The target is a bacterial DUF1330 domain-containing protein.

Target sequence: MNKQNLSRRQFLGSSSAAGLAIASGLGVTQSANAHVVEINAISPTQEQLQEFLALPEQPVVMVNLLKFKADGGAAEYAKYSAGVGPLLEKVGARIIFSSTTAMCFLGNGDWDAIALVEYPRPAALLQMSSSPEYQAIAGFRQDGLAGQINYAVWQNA

Starting nanobody binder, numbered sequentially along the chain: QVQLQESGGGLVQPGGSLRLSCAASGLTGSILYMSWYRQAPGKERELVATTIYFFGGEQYADSVKGRFTISRDNAKNTVSLQMNSLKPEDTAVYYCNLMTIDDDSTEEYWGQGTQVTVSS

This is the structural model for those sequences.
Amino acid sequence: MNKQNLSRRQFLGSSSAAGLAIASGLGVTQSANAHVVEINAISPTQEQLQEFLALPEQPVVMVNLLKFKADGGAAEYAKYSAGVGPLLEKVGARIIFSSTTAMCFLGNGDWDAIALVEYPRPAALLQMSSSPEYQAIAGFRQDGLAGQINYAVWQNA
Amino acid sequence: QVQLQESGGGLVQPGGSLRLSCAASGLTGSILYMSWYRQAPGKERELVATTIYFFGGEQYADSVKGRFTISRDNAKNTVSLQMNSLKPEDTAVYYCNLMTIDDDSTEEYWGQGTQVTVSS
């Protein structure tokens, strides 16, 4: 159940010239476009995939922010995790961090797990995920997740 | 040698339907995605729909959402585009596009195109 926090409206501070007027007139432009983080478990767009393939051929870490389906999603995803381990090894990838979320300390993200997987090159991820062996277990991932975000990141020294 | 064979184009009245098909043969790697593009006279080629093989995702141009459906048959390496509620604005040459990966190397392939004409 969400808590409503509308007890305090936006105040214009007592700043100098700009803070005097209440923006209540006719013809006021509606709110600016909101930036929305996509929480979608499906796949990259074609453009994102092309950008990923254009990355330098060097080790890349994939950051997985995972949200499981409420009715048995974590158990279903666990079947995927068990199956994907050997496939990661085949392409020289490794899980470098696996976790369960304890709490959202700042912000309002609602992720159940965070995992970091290192691939020796960006193409290694795509070679693995395009294989028949991966495709045989991909359904467990799709059936277990309500949503996810993946980032490709460089590990700093 | 990789070949893309497109079929299913033709002339149809507004509101009608067509189903395009594209079969890939001679593959020497894994499919990353298959897509349909279109190009109307005097316009740039635009992405219409794509299917991303490894995560099962599909993407559509805003102008065709709800009317077009991309589907695939993995056993036959075939992608299809079901086009419903066709409009004159859908008139174009439709191209099949394929991206593959083999041993960290990617290759892109294009079909020859199939004409779709929506006219009274």

All structures and binding effects described here are computed, not measured.

## Design 1

The predicted binding outlook for S35K/F55Y/D102L is strongly negative. In the starting binder, Ser35 in CDR1 hydrogen-bonds to target Gln46, and Phe55 in CDR2 lies against target Ser43, Pro44, Tyr134 and Arg141. Asp102 in CDR3 only grazes the target. The variant yields no reliable pose, so its contacts cannot explain the loss.

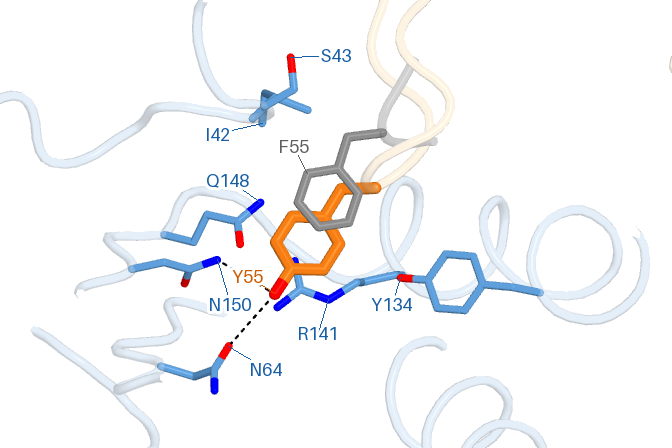
F55Y is shown with target Ser43, Tyr134 and Arg141, with the old side chain gray, the new one orange and target residues blue. Only one of the repeated predictions is pictured each time, with dashes for its possible hydrogen bonds; only those that persist from model to model count as bonds in the text.

## Design 2

In complex with the target, the S30D/S35M variant is predicted to have much lower affinity. Binder Asp30 in CDR1 keeps the contact with target Ser130 and adds a hydrogen bond to Gln127. Met35 touches target Gln46 but no longer hydrogen-bonds to it. Binder Tyr37 and Thr50 also lose their bonds to Gln46, and Tyr33 its bond to Gln50. A longer, nonpolar side chain at position 35 plausibly disrupts this polar network.

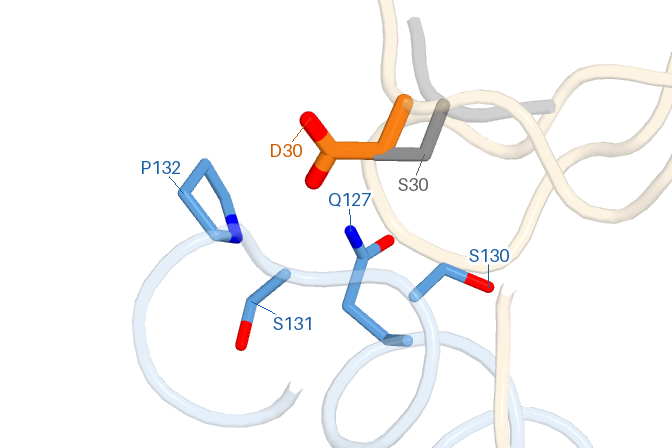
S30D is shown with target Gln127 and Ser130.

## Design 3

Once L32F/F54L is introduced, the modeled interaction weakens sharply. Binder Phe32 in CDR1 extends beyond target Leu126 to Leu49 and Leu53. Leu54 in CDR2 keeps target Pro44 and Ser129 but gives up Leu49, Leu126 and a backbone hydrogen bond to Gln135. The new ring may compensate poorly for these losses, though neither swap is tested alone.

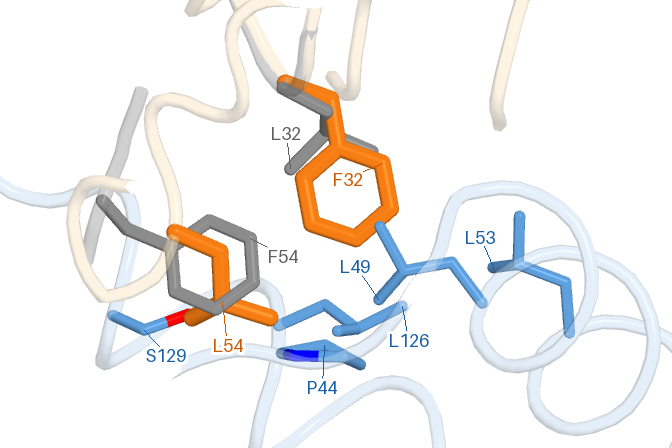
L32F and F54L are shown with target Pro44, Leu49, Leu53 and Leu126, the old binder overlaid on the new pose.

## Design 4

The swaps modeled here are L32M/S35Q/T106G, and they appear to impair binding severely. Originally, binder Leu32 rests on target Leu126, Ser35 bonds to Gln46, and Thr106 in CDR3 covers Leu53. Glutamine is bulkier than serine and glycine has no side chain, but without a dependable pose the cause remains unresolved.

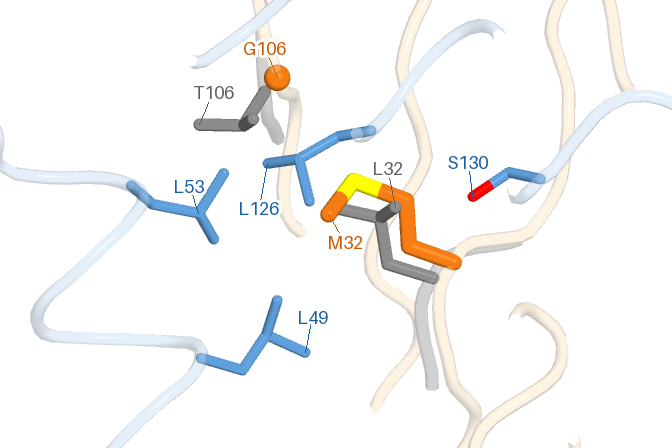
L32M and T106G are shown with target Leu53 and Leu126.

## Design 5

For S30N/Y53T, the predicted binding outlook is positive. Binder Asn30 stays on target Ser130, while Thr53 in CDR2 settles against Gln135, which the tyrosine hardly reached. Binder Ile52 gains target Thr45 and Phe55 gains Ile42, although Phe54 loses its backbone bond to Gln135. The compact threonine may help CDR2 seat itself, but the credit belongs to the pair. Both swaps are carried forward in the best design so far.

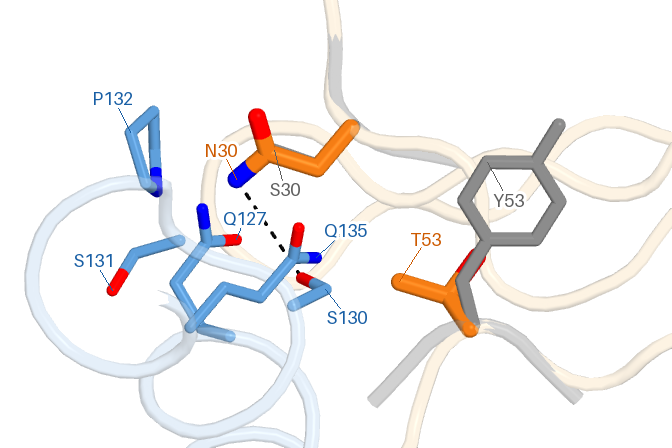
S30N and Y53T are shown with target Ser130 and Gln135.

## Design 6

The F55I/I101S/D104P variant is computed to have lower affinity than the best design so far. Binder Ile55 trades target Ile42 and Arg141 for Pro44 and a backbone bond to Gln142. In CDR3, Ser101 largely abandons the isoleucine's contacts with target Ala123, Leu126 and Gln127, and Pro104 cannot keep the aspartate's salt bridge to Arg121. Losing nonpolar cover and a charge pair together probably weakens the hold of CDR3.

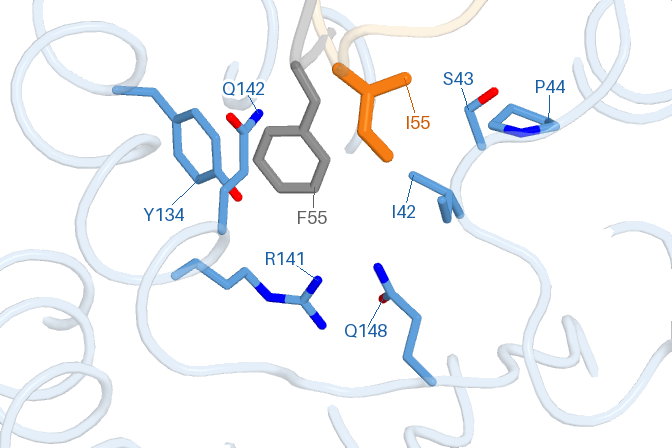
F55I is shown with target Ile42, Ser43, Pro44, Arg141 and Gln142.

## Design 7

With N30Y/I31S/N97A introduced, the predicted interaction persists essentially unaltered. Binder Tyr30 spreads from target Ser130 to Gln127, Ser131 and Pro132. Position 31 only brushes Ser130 before and after, and Ala97 in CDR3 drops a marginal contact with target Gln46. The wider footprint brings no evident net benefit, and the swaps are not kept.

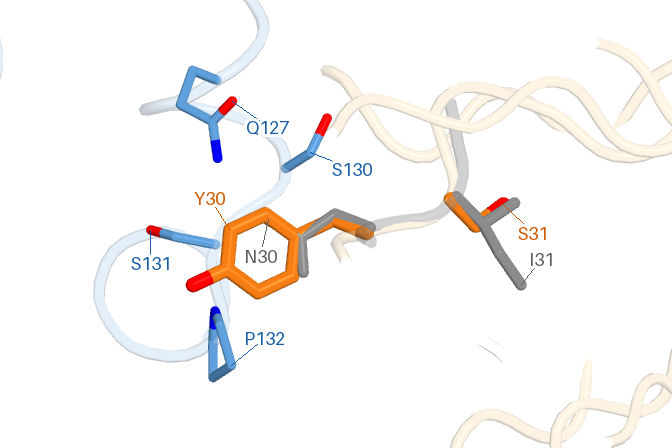
N30Y and I31S are shown with target Gln127, Ser130, Ser131 and Pro132.

## Design 8

Modeling S35T/F54W/I101Y suggests greatly impaired binding. Binder Thr35 preserves the hydrogen bond to target Gln46, but Thr50 loses its own. Trp54 shifts from target Pro44 toward Leu49 and Leu126. Tyr101 loses contact with target Gln127, and binder Asp103 loses its backbone bond to that residue. Added bulk at all three positions may displace neighboring polar contacts.

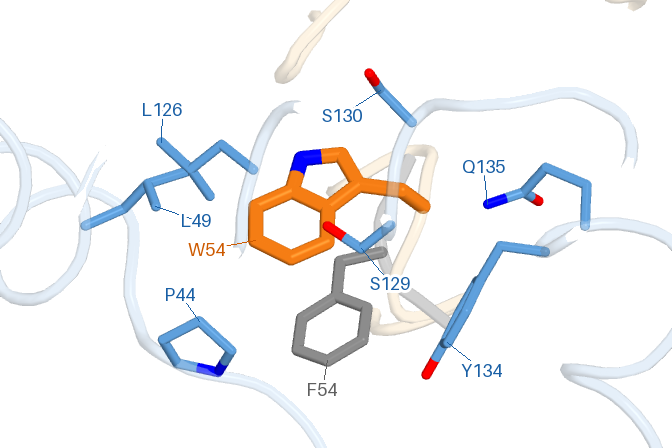
F54W is shown with target Pro44, Leu49, Leu126 and Ser129.

## Design 9

The computed outlook for N30E/F54Y is roughly neutral. Binder Glu30 adds target Ser131 to its Ser130 contact, and Tyr54 adds Leu125 and Tyr134 while keeping Pro44 and Ser129. Position 30 thus seems to accept varied chemistry, and position 54 an extra hydroxyl. Neither swap is retained.

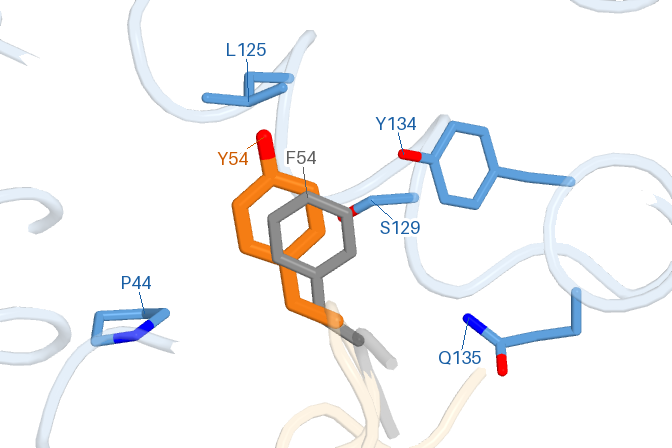
F54Y is shown with target Pro44, Leu125, Ser129 and Tyr134.

## Design 10

In the modeled complex, F55D/G57L is approximately affinity-neutral. Binder Asp55 keeps target Ile42 and Ser43, loses Arg141 and hydrogen-bonds to Gln142. Leu57 in CDR2 lies against target Ser43, which glycine scarcely met. These additions may offset the missing ring, so an aromatic residue at position 55 does not appear essential. The best design so far stands.

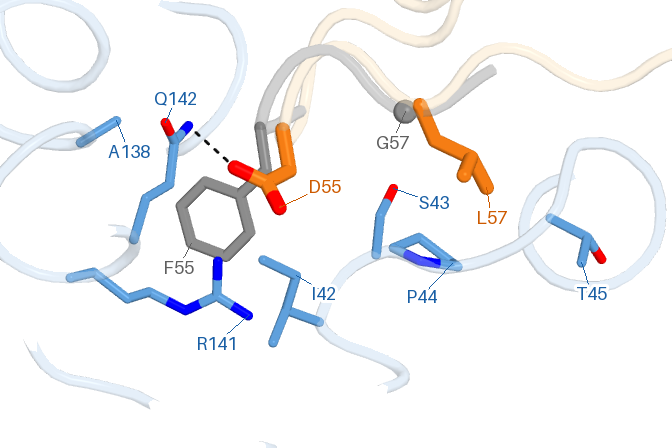
F55D and G57L are shown with target Ile42, Ser43, Arg141 and Gln142.

## Design 11

Once T50M/F55Y is introduced, the interaction is expected to weaken greatly. Binder Met50 in CDR2 still touches target Gln46 but lacks the threonine hydroxyl and its hydrogen bond. Binder Ser35 also loses its bond to Gln46. Tyr55 keeps target Ser43 and Arg141, exchanging Ile42 for a backbone bond to Gln142. Disruption around Gln46 is a likely cause, although the tyrosine may contribute.

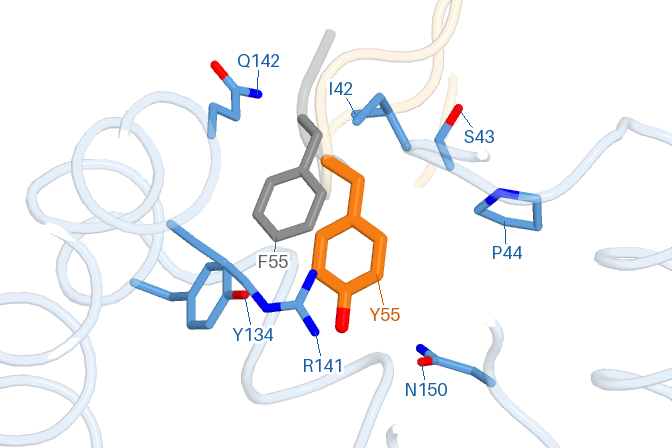
F55Y is shown with target Ser43, Arg141 and Gln142.

## Design 12

This model carries Y33H/S35N/D103S, which appears to impair binding markedly. Binder Tyr33 in CDR1 covers target Gln46 and hydrogen-bonds to Gln50, whereas the shorter His33 rests only on Leu49. Asn35 and Thr50 make no hydrogen bond to Gln46, and Ser103 in CDR3 loses the backbone bond to target Gln127. Polarity alone seems insufficient, presumably because these bonds need the proper reach and direction.

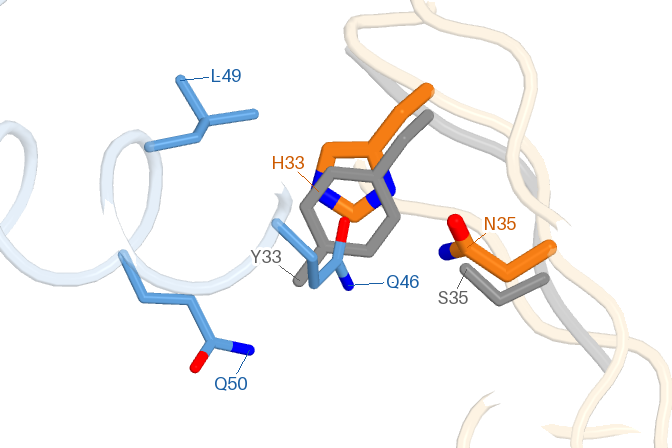
Y33H and S35N are shown with target Gln46, Leu49 and Gln50.

## Design 13

F54P/D102T/D103P has a positive predicted binding outlook. Binder Pro54 moves from target Pro44 and Ser129 onto the nonpolar Leu49 and Leu126. Beside it, Phe55 trades target Ile42 for Leu125 and Ser129, and Gly56 gains a backbone bond to Ser43. In CDR3, Thr102 forms a backbone bond to target Gln127, while Pro103 keeps that position's bond to Gln127 and adds one to Arg121.

The predicted gain comes despite binder Asp104 losing its salt bridge to Arg121. Proline restricts the backbone and may hold both loops in favorable shapes, though no swap is isolated. All three are carried forward in the new best design so far.

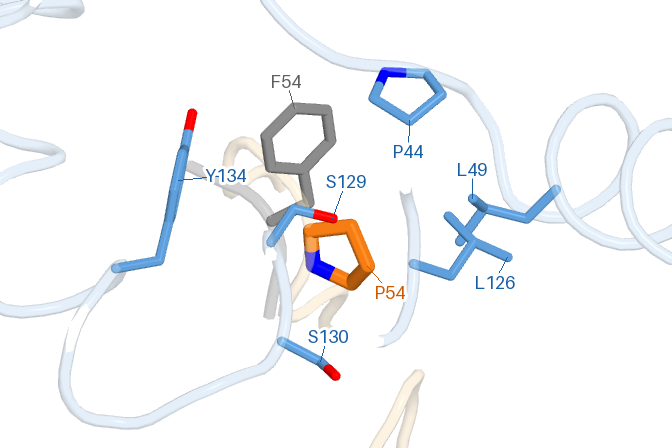
F54P is shown with target Pro44, Leu49, Leu126 and Ser129.

## Design 14

The T53H/G57S variant is predicted to leave affinity about the same. Binder His53 gives up the threonine's contacts with target Ser130 and Gln135, but Pro54 takes over Ser130 and the backbone bond to Gln135 while leaving Leu126. Ser57 adds a hydrogen bond to target Ser43. CDR2 seems to redistribute its contacts without net gain, and the swaps are dropped.

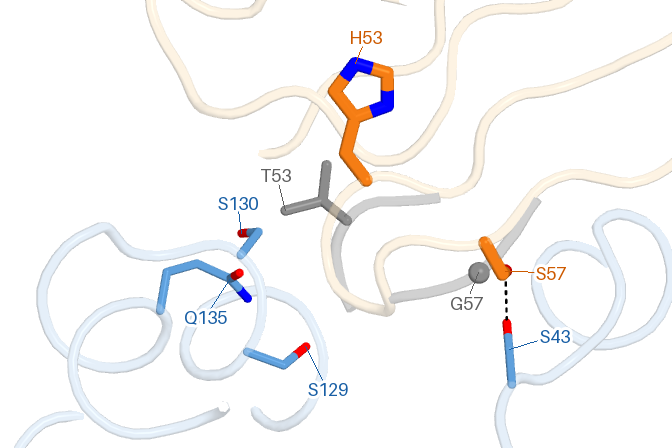
T53H and G57S are shown with target Ser43, Ser130 and Gln135.

## Design 15

With I52Y/G56L/T102W in place, the computed interaction weakens substantially. Binder Tyr52 in CDR2 reaches past target Thr45 to Leu49 and bonds to the Gln46 backbone, but Ser35 loses its bond to Gln46. Leu56 touches target Gln142 and forfeits the backbone bond to Ser43, while Trp102 forfeits that to Gln127. The larger side chains may keep the loops from approaching closely.

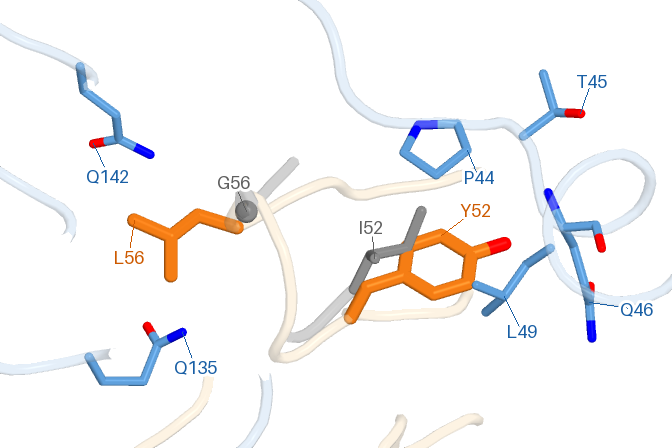
I52Y and G56L are shown with target Thr45, Gln46, Leu49 and Gln142.

## Design 16

The modeled change is Y33F/I52R/T53S, and it appears to impair binding heavily. Binder Phe33 covers target Gln46 and Leu49 but has no hydroxyl to bond to Gln50. Arg52 and Ser53 make no lasting contact, vacating target Thr45 and leaving Ser130 and Gln135 to Pro54. Binder Thr50 also lets go of Gln46. The loss probably reflects both missing hydrogen bonds and looser CDR2 packing.

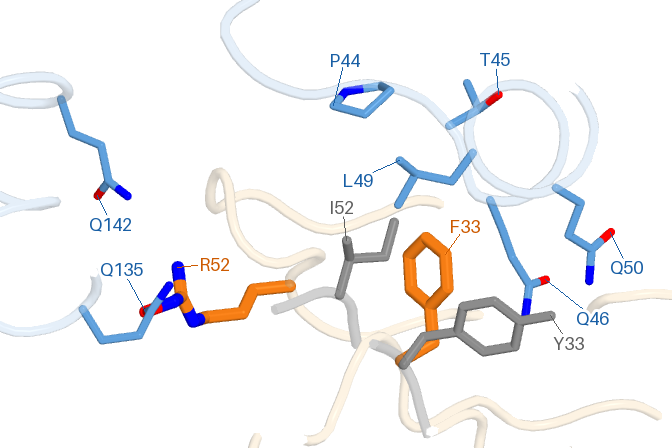
Y33F and I52R are shown with target Thr45, Gln46, Leu49 and Gln50.

## Design 17

For T50I/F55S/P103R, the predicted outlook is negative. Binder Ile50 touches target Gln46 without hydrogen-bonding, and Ser35 again loses its bond there. Ser55 makes only a backbone bond to target Gln142, surrendering the phenylalanine's broad contact with Ser43, Pro44, Leu125, Ser129, Tyr134 and Arg141. Arg103 keeps the backbone bond to target Gln127 but not to Arg121. Any of these losses could contribute.

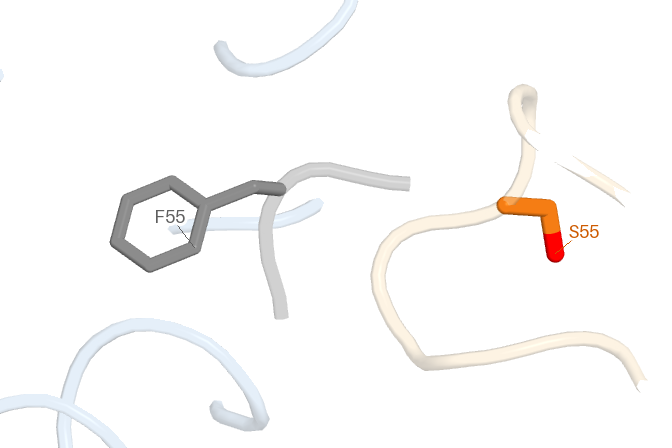
F55S is shown with the old binder overlaid on the new pose and no target residue near enough to draw.

## Design 18

In complex with the target, Y33W/S35R is predicted to reduce affinity. Binder Trp33 lies against target Gln46, Leu49 and Gln50 but loses the hydrogen bond to Gln50. Arg35 touches Gln46 without bonding to it, and framework Tyr37 loses its bond too. Added packing apparently does not replace these polar contacts.

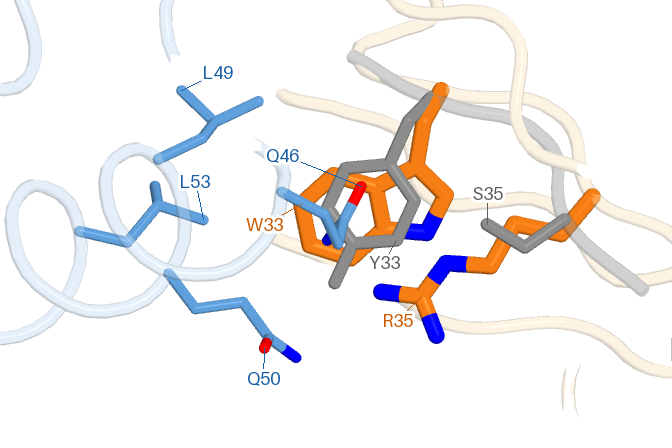
Y33W and S35R are shown with target Gln46, Leu49 and Gln50.

## What the predictions favor

The best design overall is design 13, which carries S30N/Y53T/F54P/D102T/D103P. It has a confidently modeled interface and is predicted to bind far better than the starting nanobody.

Final sequence: QVQLQESGGGLVQPGGSLRLSCAASGLTGNILYMSWYRQAPGKERELVATTITPFGGEQYADSVKGRFTISRDNAKNTVSLQMNSLKPEDTAVYYCNLMTITPDSTEEYWGQGTQVTVSS

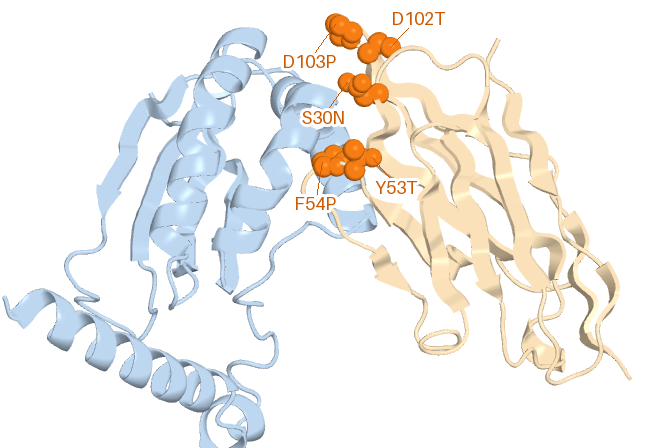
The whole final complex is shown with the target pale blue, the binder pale orange and side chains that differ from the start as orange spheres.

Above all, the predictions favor preserving the hydroxyl groups around target Gln46 and Gln50. Binder Ser35, Tyr37 and Thr50 hydrogen-bond to Gln46, Gln59 bonds to its backbone, and Tyr33 bonds to Gln50. Every design that changes position 33, 35 or 50 has weaker predicted binding, even with conservative replacements, although each also carries other swaps.

Nonpolar packing supports this core. Binder Leu32, Pro54 and Ile101 meet target Leu126, Ile52 meets Thr45, and Thr106 meets Leu53. Phe55 covers a broad patch, though aspartate there is tolerated alongside Leu57. Compact residues at Thr53, Gly56, Thr102 and Pro103 go with backbone bonds to target Gln135, Ser43, Gln127 and Arg121, while position 30 accepts varied side chains.

The predictions argue against adding bulk near target Gln46, stripping the nonpolar side chain from binder position 101, and trading established hydrogen bonds for extra contact area.